Interviewer: This site on the U6 snRNA-associated Sm-like protein LSm3 mixes hydrophobic and charged side chains along its strands. How can a nanobody cover the oily groups while satisfying the polar ones?

The target is: MDEKEETNEPLDLVRLCIDEIVIVKLRGDRELKGRLHAYDSHCNLVLGDVEETIFVADEEEEDLEPRVRTVKKQSEMLFVRGDSVVLIAPAEGASQ

The starting nanobody is: EVQLVESGGGLVQPGGSLRLSCAASGFTFSSYIMAWYRQAPGKGRELVAGILDDGLTVYADSVKGRFTISRDNAKNTLYLQMNSLRPEDTAVYYCAASSDDLVGRSSYSHWGQGTLVTVSS

Modelled complex:
Amino acid sequence: MDEKEETNEPLDLVRLCIDEIVIVKLRGDRELKGRLHAYDSHCNLVLGDVEETIFVADEEEEDLEPRVRTVKKQSEMLFVRGDSVVLIAPAEGASQ
Amino acid sequence: EVQLVESGGGLVQPGGSLRLSCAASGFTFSSYIMAWYRQAPGKGRELVAGILDDGLTVYADSVKGRFTISRDNAKNTLYLQMNSLRPEDTAVYYCAASSDDLVGRSSYSHWGQGTLVTVSS
């Protein structure tokens, strides 16, 4: 029963990242790196200048081992539904 | 089946106002992310403003404070109130819709035909 003790700890951290570069991990092995423009209480996000890393498995069965390749995709602005967000973190080593 | 029909464009002097509308049909409007894009002659489409189904909005820096995006889910209509218009706002304005979890310019599955806004003295 946390009607007022609202556990907004993840959103409190997200608020500190406004206008900063963040890494967002999504369901389905997708990662985004971009500037956080906005968020809401449902963890819906707006990211700018986004680089998306997509992990693609090979379709071949000949290797008998899974192989994963990465594909980079650029977007100027993305809306991200909160249901897809697994993790939000500041970009590592935010050295300029 | 799916239709997005923009209206409200026209010729206006700098400093003027216009209100664009986008009438939607053929899908569950209230569950879609909606946006306005614009395209000036010889340029690519750029985001003007977007609004999520939960009401979260975003604006391009060039229009913040002048443009307001809104939606009326009961009327299946998206709006863009444009105030303090400038010559650089001249473009064809497009309504766009997506139900994807990750929505950028390439993710919009439905686009209108566009409405022309010309800002000229």

Designer: Each round compares one binder edit with the best design so far, called the reference. All structures and binding effects here are predictions, not experimental findings.

Interviewer: Does Leu102→Tyr, in CDR3, enhance binding?

Designer: No, predicted binding is diminished. Neither version can be placed reliably on the target, so contacts offer no explanation.

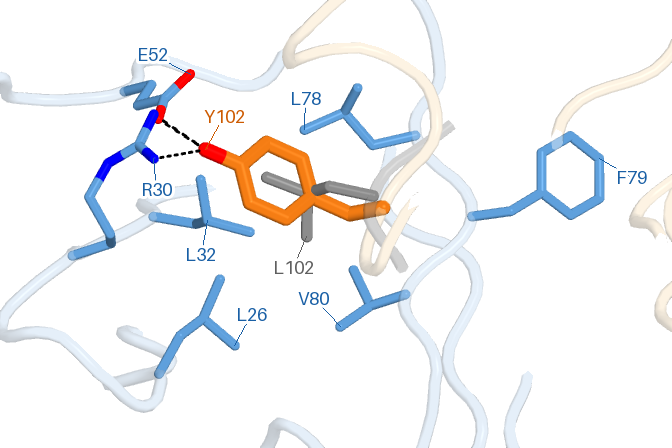
Leu102→Tyr, with the old side chain gray, the new one orange, and target residues including Leu26, Leu32 and Leu78 blue. Dashes in these pictures mark polar contacts in a single prediction; the text follows the consensus of the predictions, so the two can differ.

Interviewer: How does Asp54→Ser, in CDR2, affect the favourability of binding?

Designer: It goes up in the model, making this the reference. The binder now has a defined pose, with its Ser54 hydrogen-bonding to target Asp40. Aspartate probably repels that carboxylate, whereas a hydroxyl can donate to it.

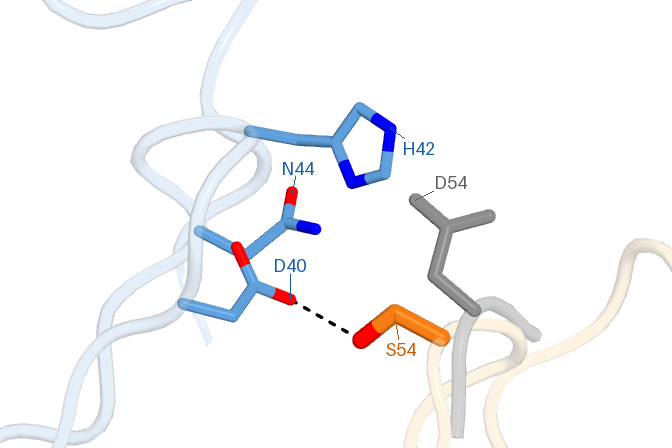
Asp54→Ser beside target Asp40, His42 and Asn44.

Interviewer: A colleague wonders whether Asp101→Tyr weakens or strengthens binding. Your opinion?

Designer: It is predicted to weaken it greatly. In CDR3, Asp101 lies against target Arg81, shares a backbone hydrogen bond with it and also bonds to target Ser84. Tyrosine leaves no reliable pose, perhaps because its ring is too bulky.

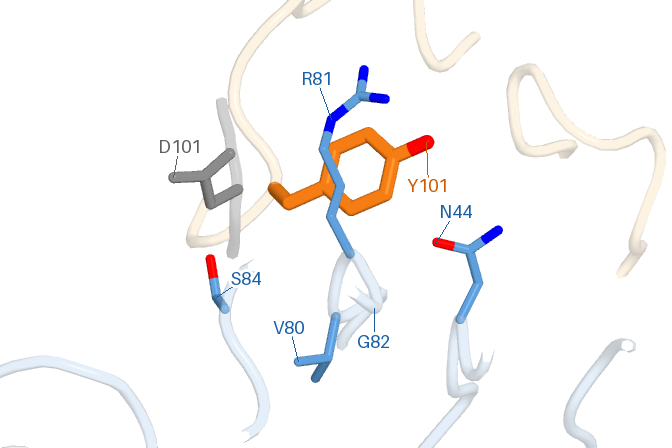
Asp101→Tyr laid onto the earlier design's pose, near target Arg81 and Ser84.

Interviewer: Is binding enhanced by Gly50→Lys?

Designer: No, modelled binding falls sharply. This CDR2 glycine just grazes target Phe79, and with lysine the placement becomes uncertain. There may be no room for a side chain.

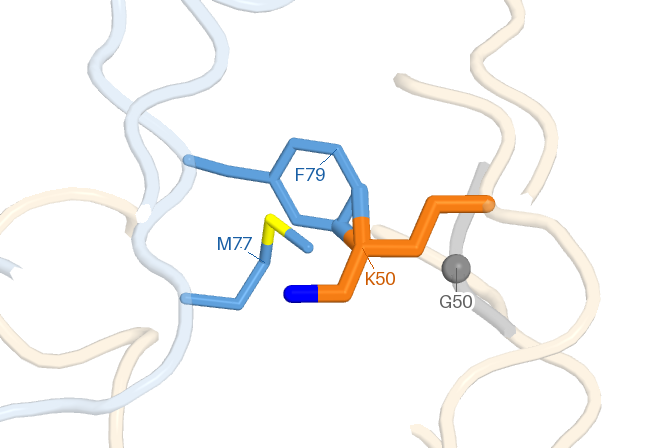
Gly50→Lys with target Met77 and Phe79.

Interviewer: What does Ser106→Glu do to the favourability of binding?

Designer: It rises in the prediction, so Glu106 joins Ser54 in the reference. Neither serine nor glutamate keeps a stable target contact at this CDR3 position, so contacts leave the gain unexplained.

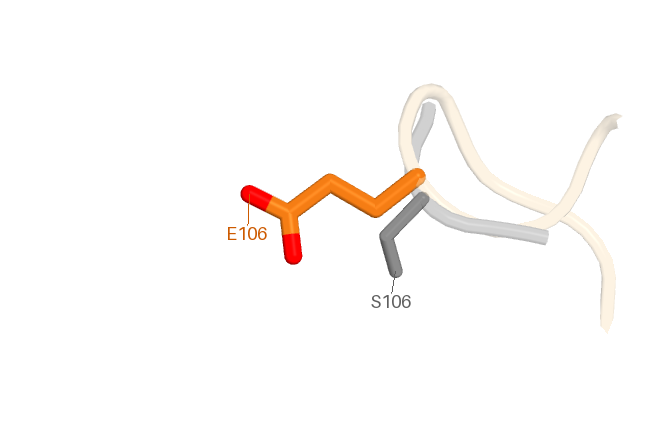
Ser106→Glu, with no target residue close enough to draw.

Interviewer: What should my colleague expect of Leu102→Arg?

Designer: Much poorer predicted binding. The binder's Leu102 nestles among target Leu26, Leu32, Leu78 and Val80, while arginine yields no dependable pose. Burying a charge in that oily cluster is probably costly.

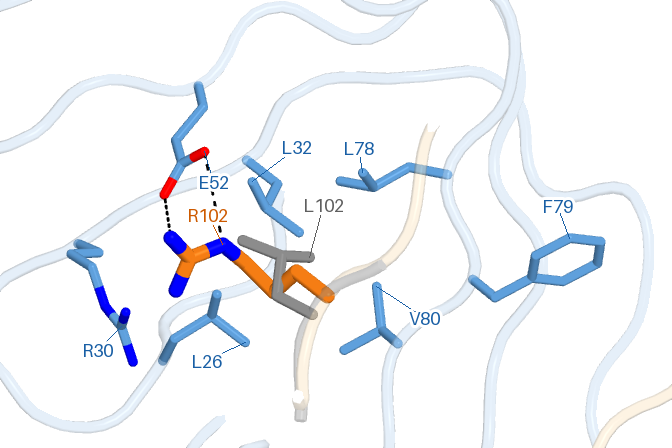
Leu102→Arg among target Leu26, Leu32, Leu78 and Val80.

Interviewer: Does the opposite charge, Leu102→Glu, enhance binding?

Designer: No, computed binding is greatly diminished, and leucine's packing again gives way to an uncertain pose. Both charges fail, suggesting that the cluster needs a nonpolar partner. The earlier tyrosine result suggests that shape matters too.

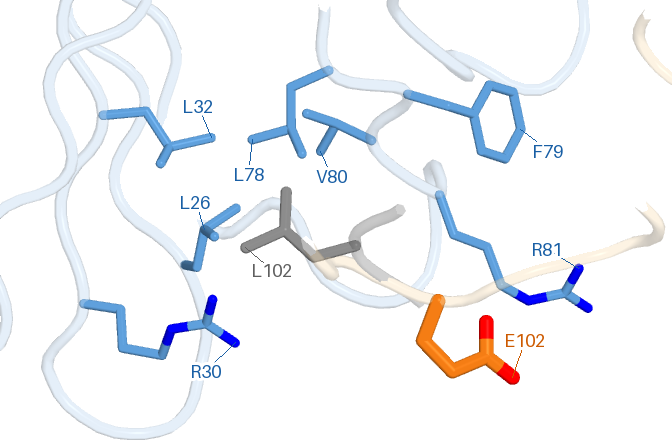
Leu102→Glu among target Leu26, Leu32, Leu78 and Val80.

Interviewer: How is favourability affected by Val103→Phe?

Designer: It drops steeply in the model. Val103, in CDR3, makes a backbone-to-backbone hydrogen bond with target Phe79, and the variant has no convincing placement. Phenylalanine offers the same backbone groups, so its ring may be keeping the chains apart.

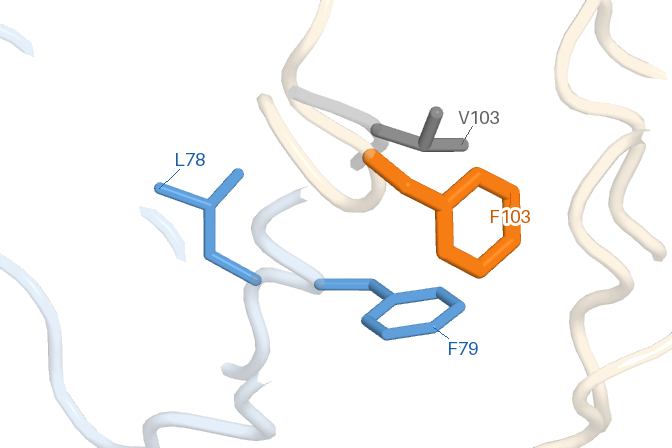
Val103→Phe beside target Leu78 and Phe79.

Interviewer: In your opinion, does Gly50→Ile bind more poorly or more strongly than the reference?

Designer: Far more poorly, by prediction. Glycine's light contact with target Phe79 is replaced by an unresolved pose. Isoleucine is uncharged, which points to size as the problem it shares with lysine.

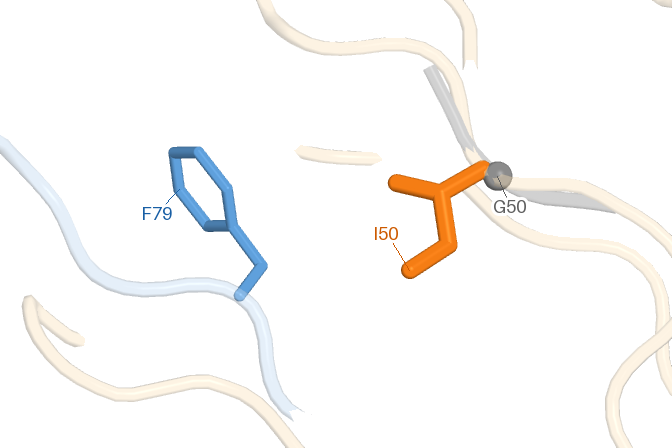
Gly50→Ile beside target Phe79.

Interviewer: Is binding enhanced by Asp101→Ile?

Designer: No, it is predicted to diminish. Isoleucine keeps the backbone bond and packing with target Arg81 and removes a like charge near target Asp83. However, it only rests against target Ser84, and losing that hydrogen bond may outweigh the relief.

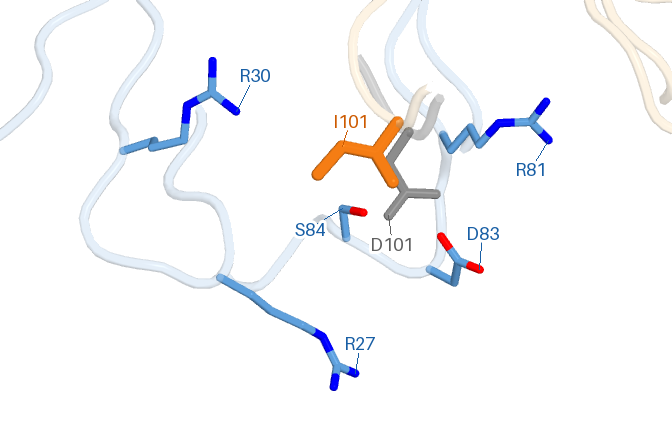
Asp101→Ile with target Arg81, Asp83 and Ser84.

Interviewer: How does favourability respond to Asp100→Met, next door in CDR3?

Designer: It is essentially unaffected in the model, so the reference stays. Either residue hydrogen-bonds to target Arg81 through the backbone, which may explain the tolerance. Binder Leu102 loses contact with target Val80, at no evident net cost.

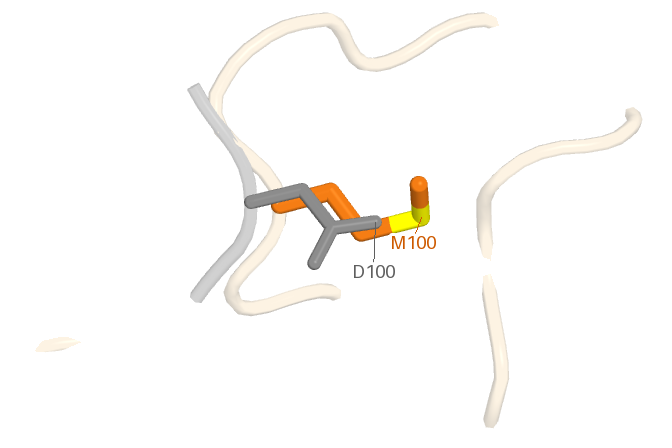
Asp100→Met, with no target residue within drawing distance.

Interviewer: My colleague asks how Gly50→Met compares with the reference. Your view?

Designer: Expected binding is far poorer. Where glycine skims target Phe79, methionine gives no trustworthy pose. Even a flexible, neutral side chain seems too large.

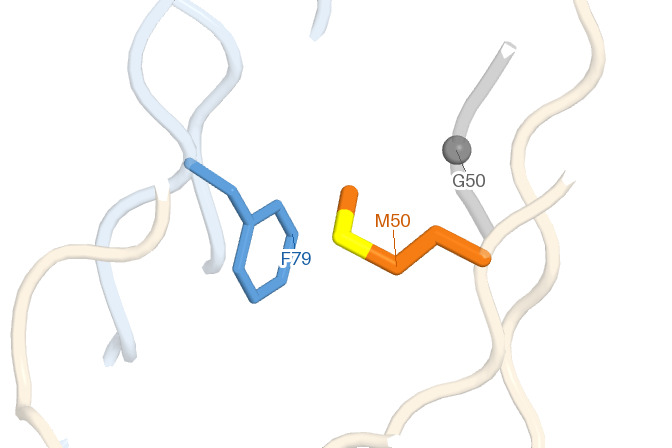
Gly50→Met beside target Phe79.

Interviewer: Does Gly104→Met, in CDR3, enhance binding?

Designer: No, predicted binding is diminished. Glycine only brushes target Met77 and Leu78, whereas methionine presses against target Ser75 and Leu78, and binder Leu102 gains contact with target Arg30. These added contacts do not explain the decline.

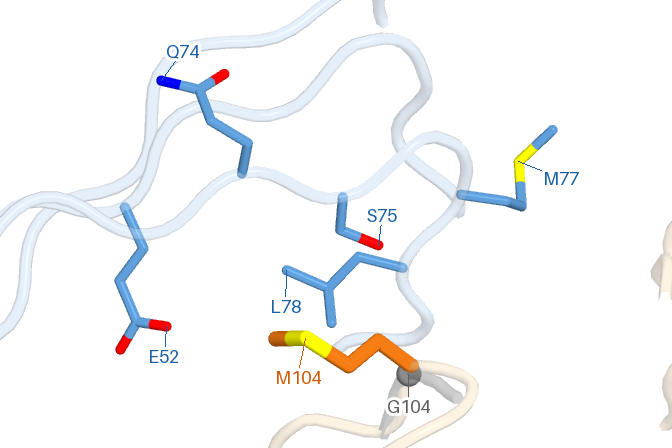
Gly104→Met near target Ser75, Met77 and Leu78.

Interviewer: What happens to favourability with Asp101→Leu?

Designer: It goes down in the calculation. Like isoleucine, leucine retains the backbone bond and packing with target Arg81 but loses the hydrogen bond to target Ser84. All three replacements are consistent with a preference for a compact polar group.

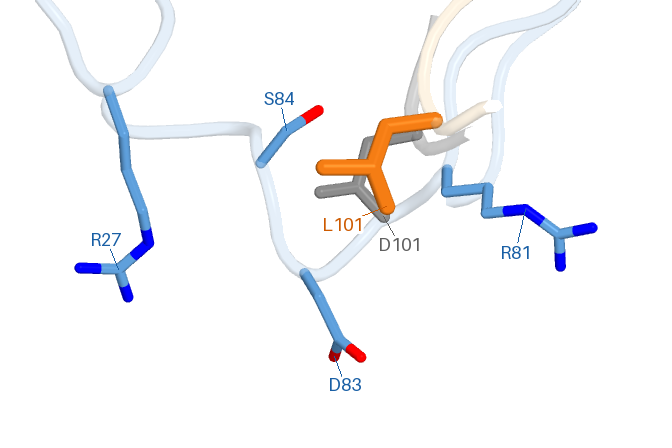
Asp101→Leu with target Arg81, Asp83 and Ser84.

Interviewer: What would you tell my colleague about Ser98→Gln?

Designer: That predicted binding is much poorer. This CDR3 serine makes only glancing contact with target Arg81, yet glutamine leaves the pose in doubt. A longer side chain might disturb the loop's shape.

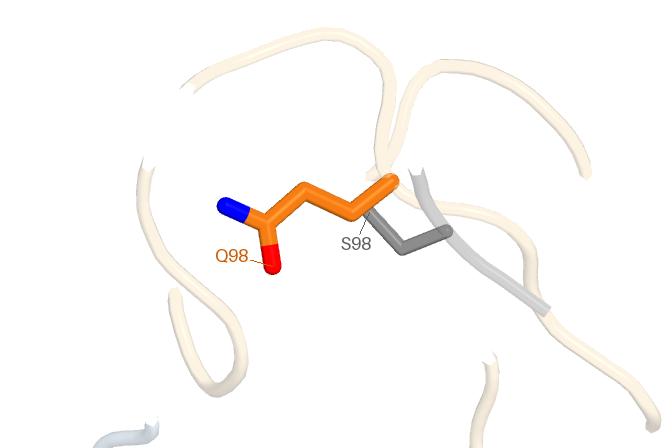
Ser98→Gln, with no target residue near enough to show.

Interviewer: Is binding enhanced by Ser98→Asp?

Designer: No, modelled binding is diminished, though less than with glutamine. The faint contact with target Arg81 persists, so contacts give no reason. Both results would fit a position with little spare room.

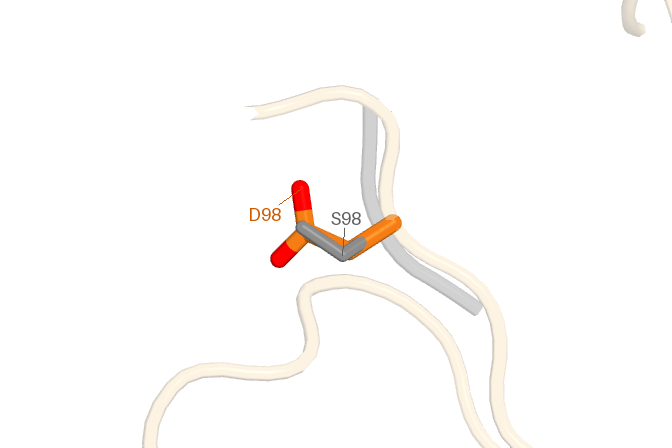
Ser98→Asp, with no target residue in drawing range.

Interviewer: How does Val58→Gly, in CDR2, affect favourability?

Designer: It goes up greatly in the prediction, and this becomes the reference. Valine sits against target Val46, Met77 and Phe79, which glycine hardly reaches. Meanwhile, binder framework residue Leu47 gains packing against target Phe79, and binder Glu106 forms a salt bridge with target Lys73. Removing the branched side chain may let the nanobody settle into a better fit.

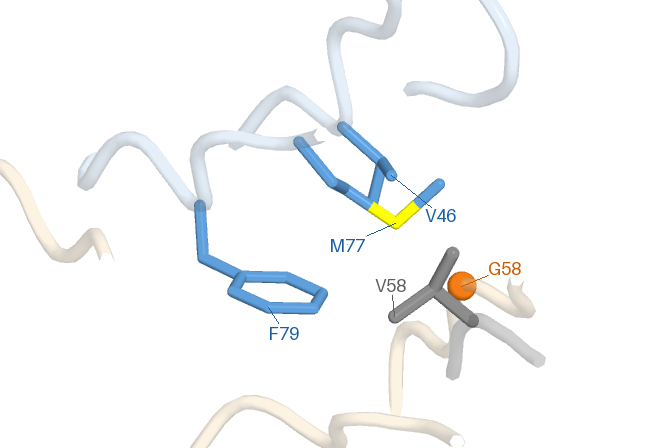
Val58→Gly with target Val46, Met77 and Phe79.

Interviewer: Would you expect Tyr32→Arg, in CDR1, to bind more strongly or more poorly?

Designer: More poorly, according to the model. Tyrosine lightly touches target Arg81, while arginine finds no lasting contact. Binder Asp100 also loses its backbone bond to that residue, and binder Leu102 loses packing with target Leu32 and Leu78. Repulsion between the arginines may shift CDR3.

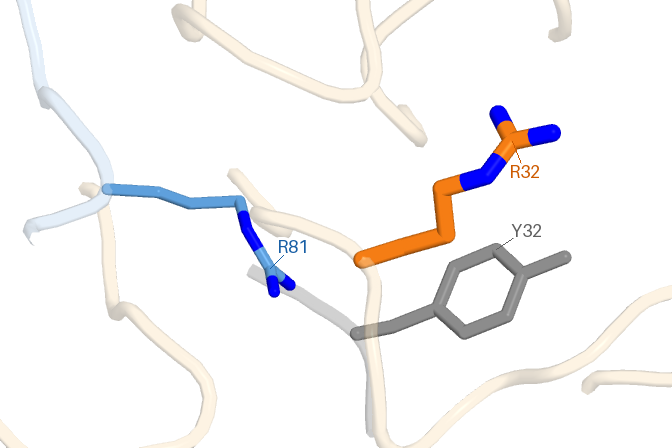
Tyr32→Arg near target Arg81.

Interviewer: Which design ranks best overall?

Designer: Asp54→Ser/Val58→Gly/Ser106→Glu. It is predicted to bind far better than the start, with moderate confidence in its interface.

Its sequence is: EVQLVESGGGLVQPGGSLRLSCAASGFTFSSYIMAWYRQAPGKGRELVAGILDSGLTGYADSVKGRFTISRDNAKNTLYLQMNSLRPEDTAVYYCAASSDDLVGRESYSHWGQGTLVTVSS

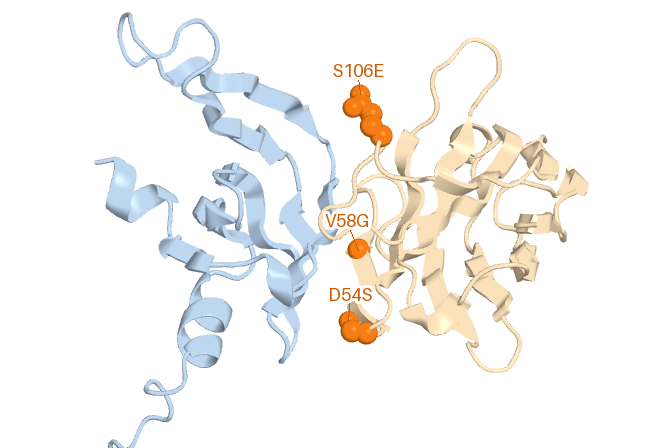
The final complex, with the target pale blue, the binder pale orange and the edits Asp54→Ser/Val58→Gly/Ser106→Glu marked by orange spheres.

Interviewer: What does this target want from a binder?

Designer: The predictions favour a hydrophobic centre. Binder Leu102 fits among target Leu26, Leu32, Leu78 and Val80, while binder Ile33, Leu47 and Leu52 surround target Phe79. Binder Leu56 covers the target strands around Tyr39 and Leu45.

They also favour matched polar groups. Binder Asp101 and Val103 pair their backbones with target Arg81 and Phe79, respectively. Binder Asp53 and Asp101 form salt bridges with target Arg81, as does binder Glu106 with target Lys73, while target Asp40 suits the neutral hydroxyl of binder Ser54.

Small residues matter too: the models prefer glycine at binder positions 50, 58 and 104, and serine at 98. They disfavour charge or tyrosine at 102, hydrophobic or aromatic replacements at 101, phenylalanine at 103 and arginine at 32.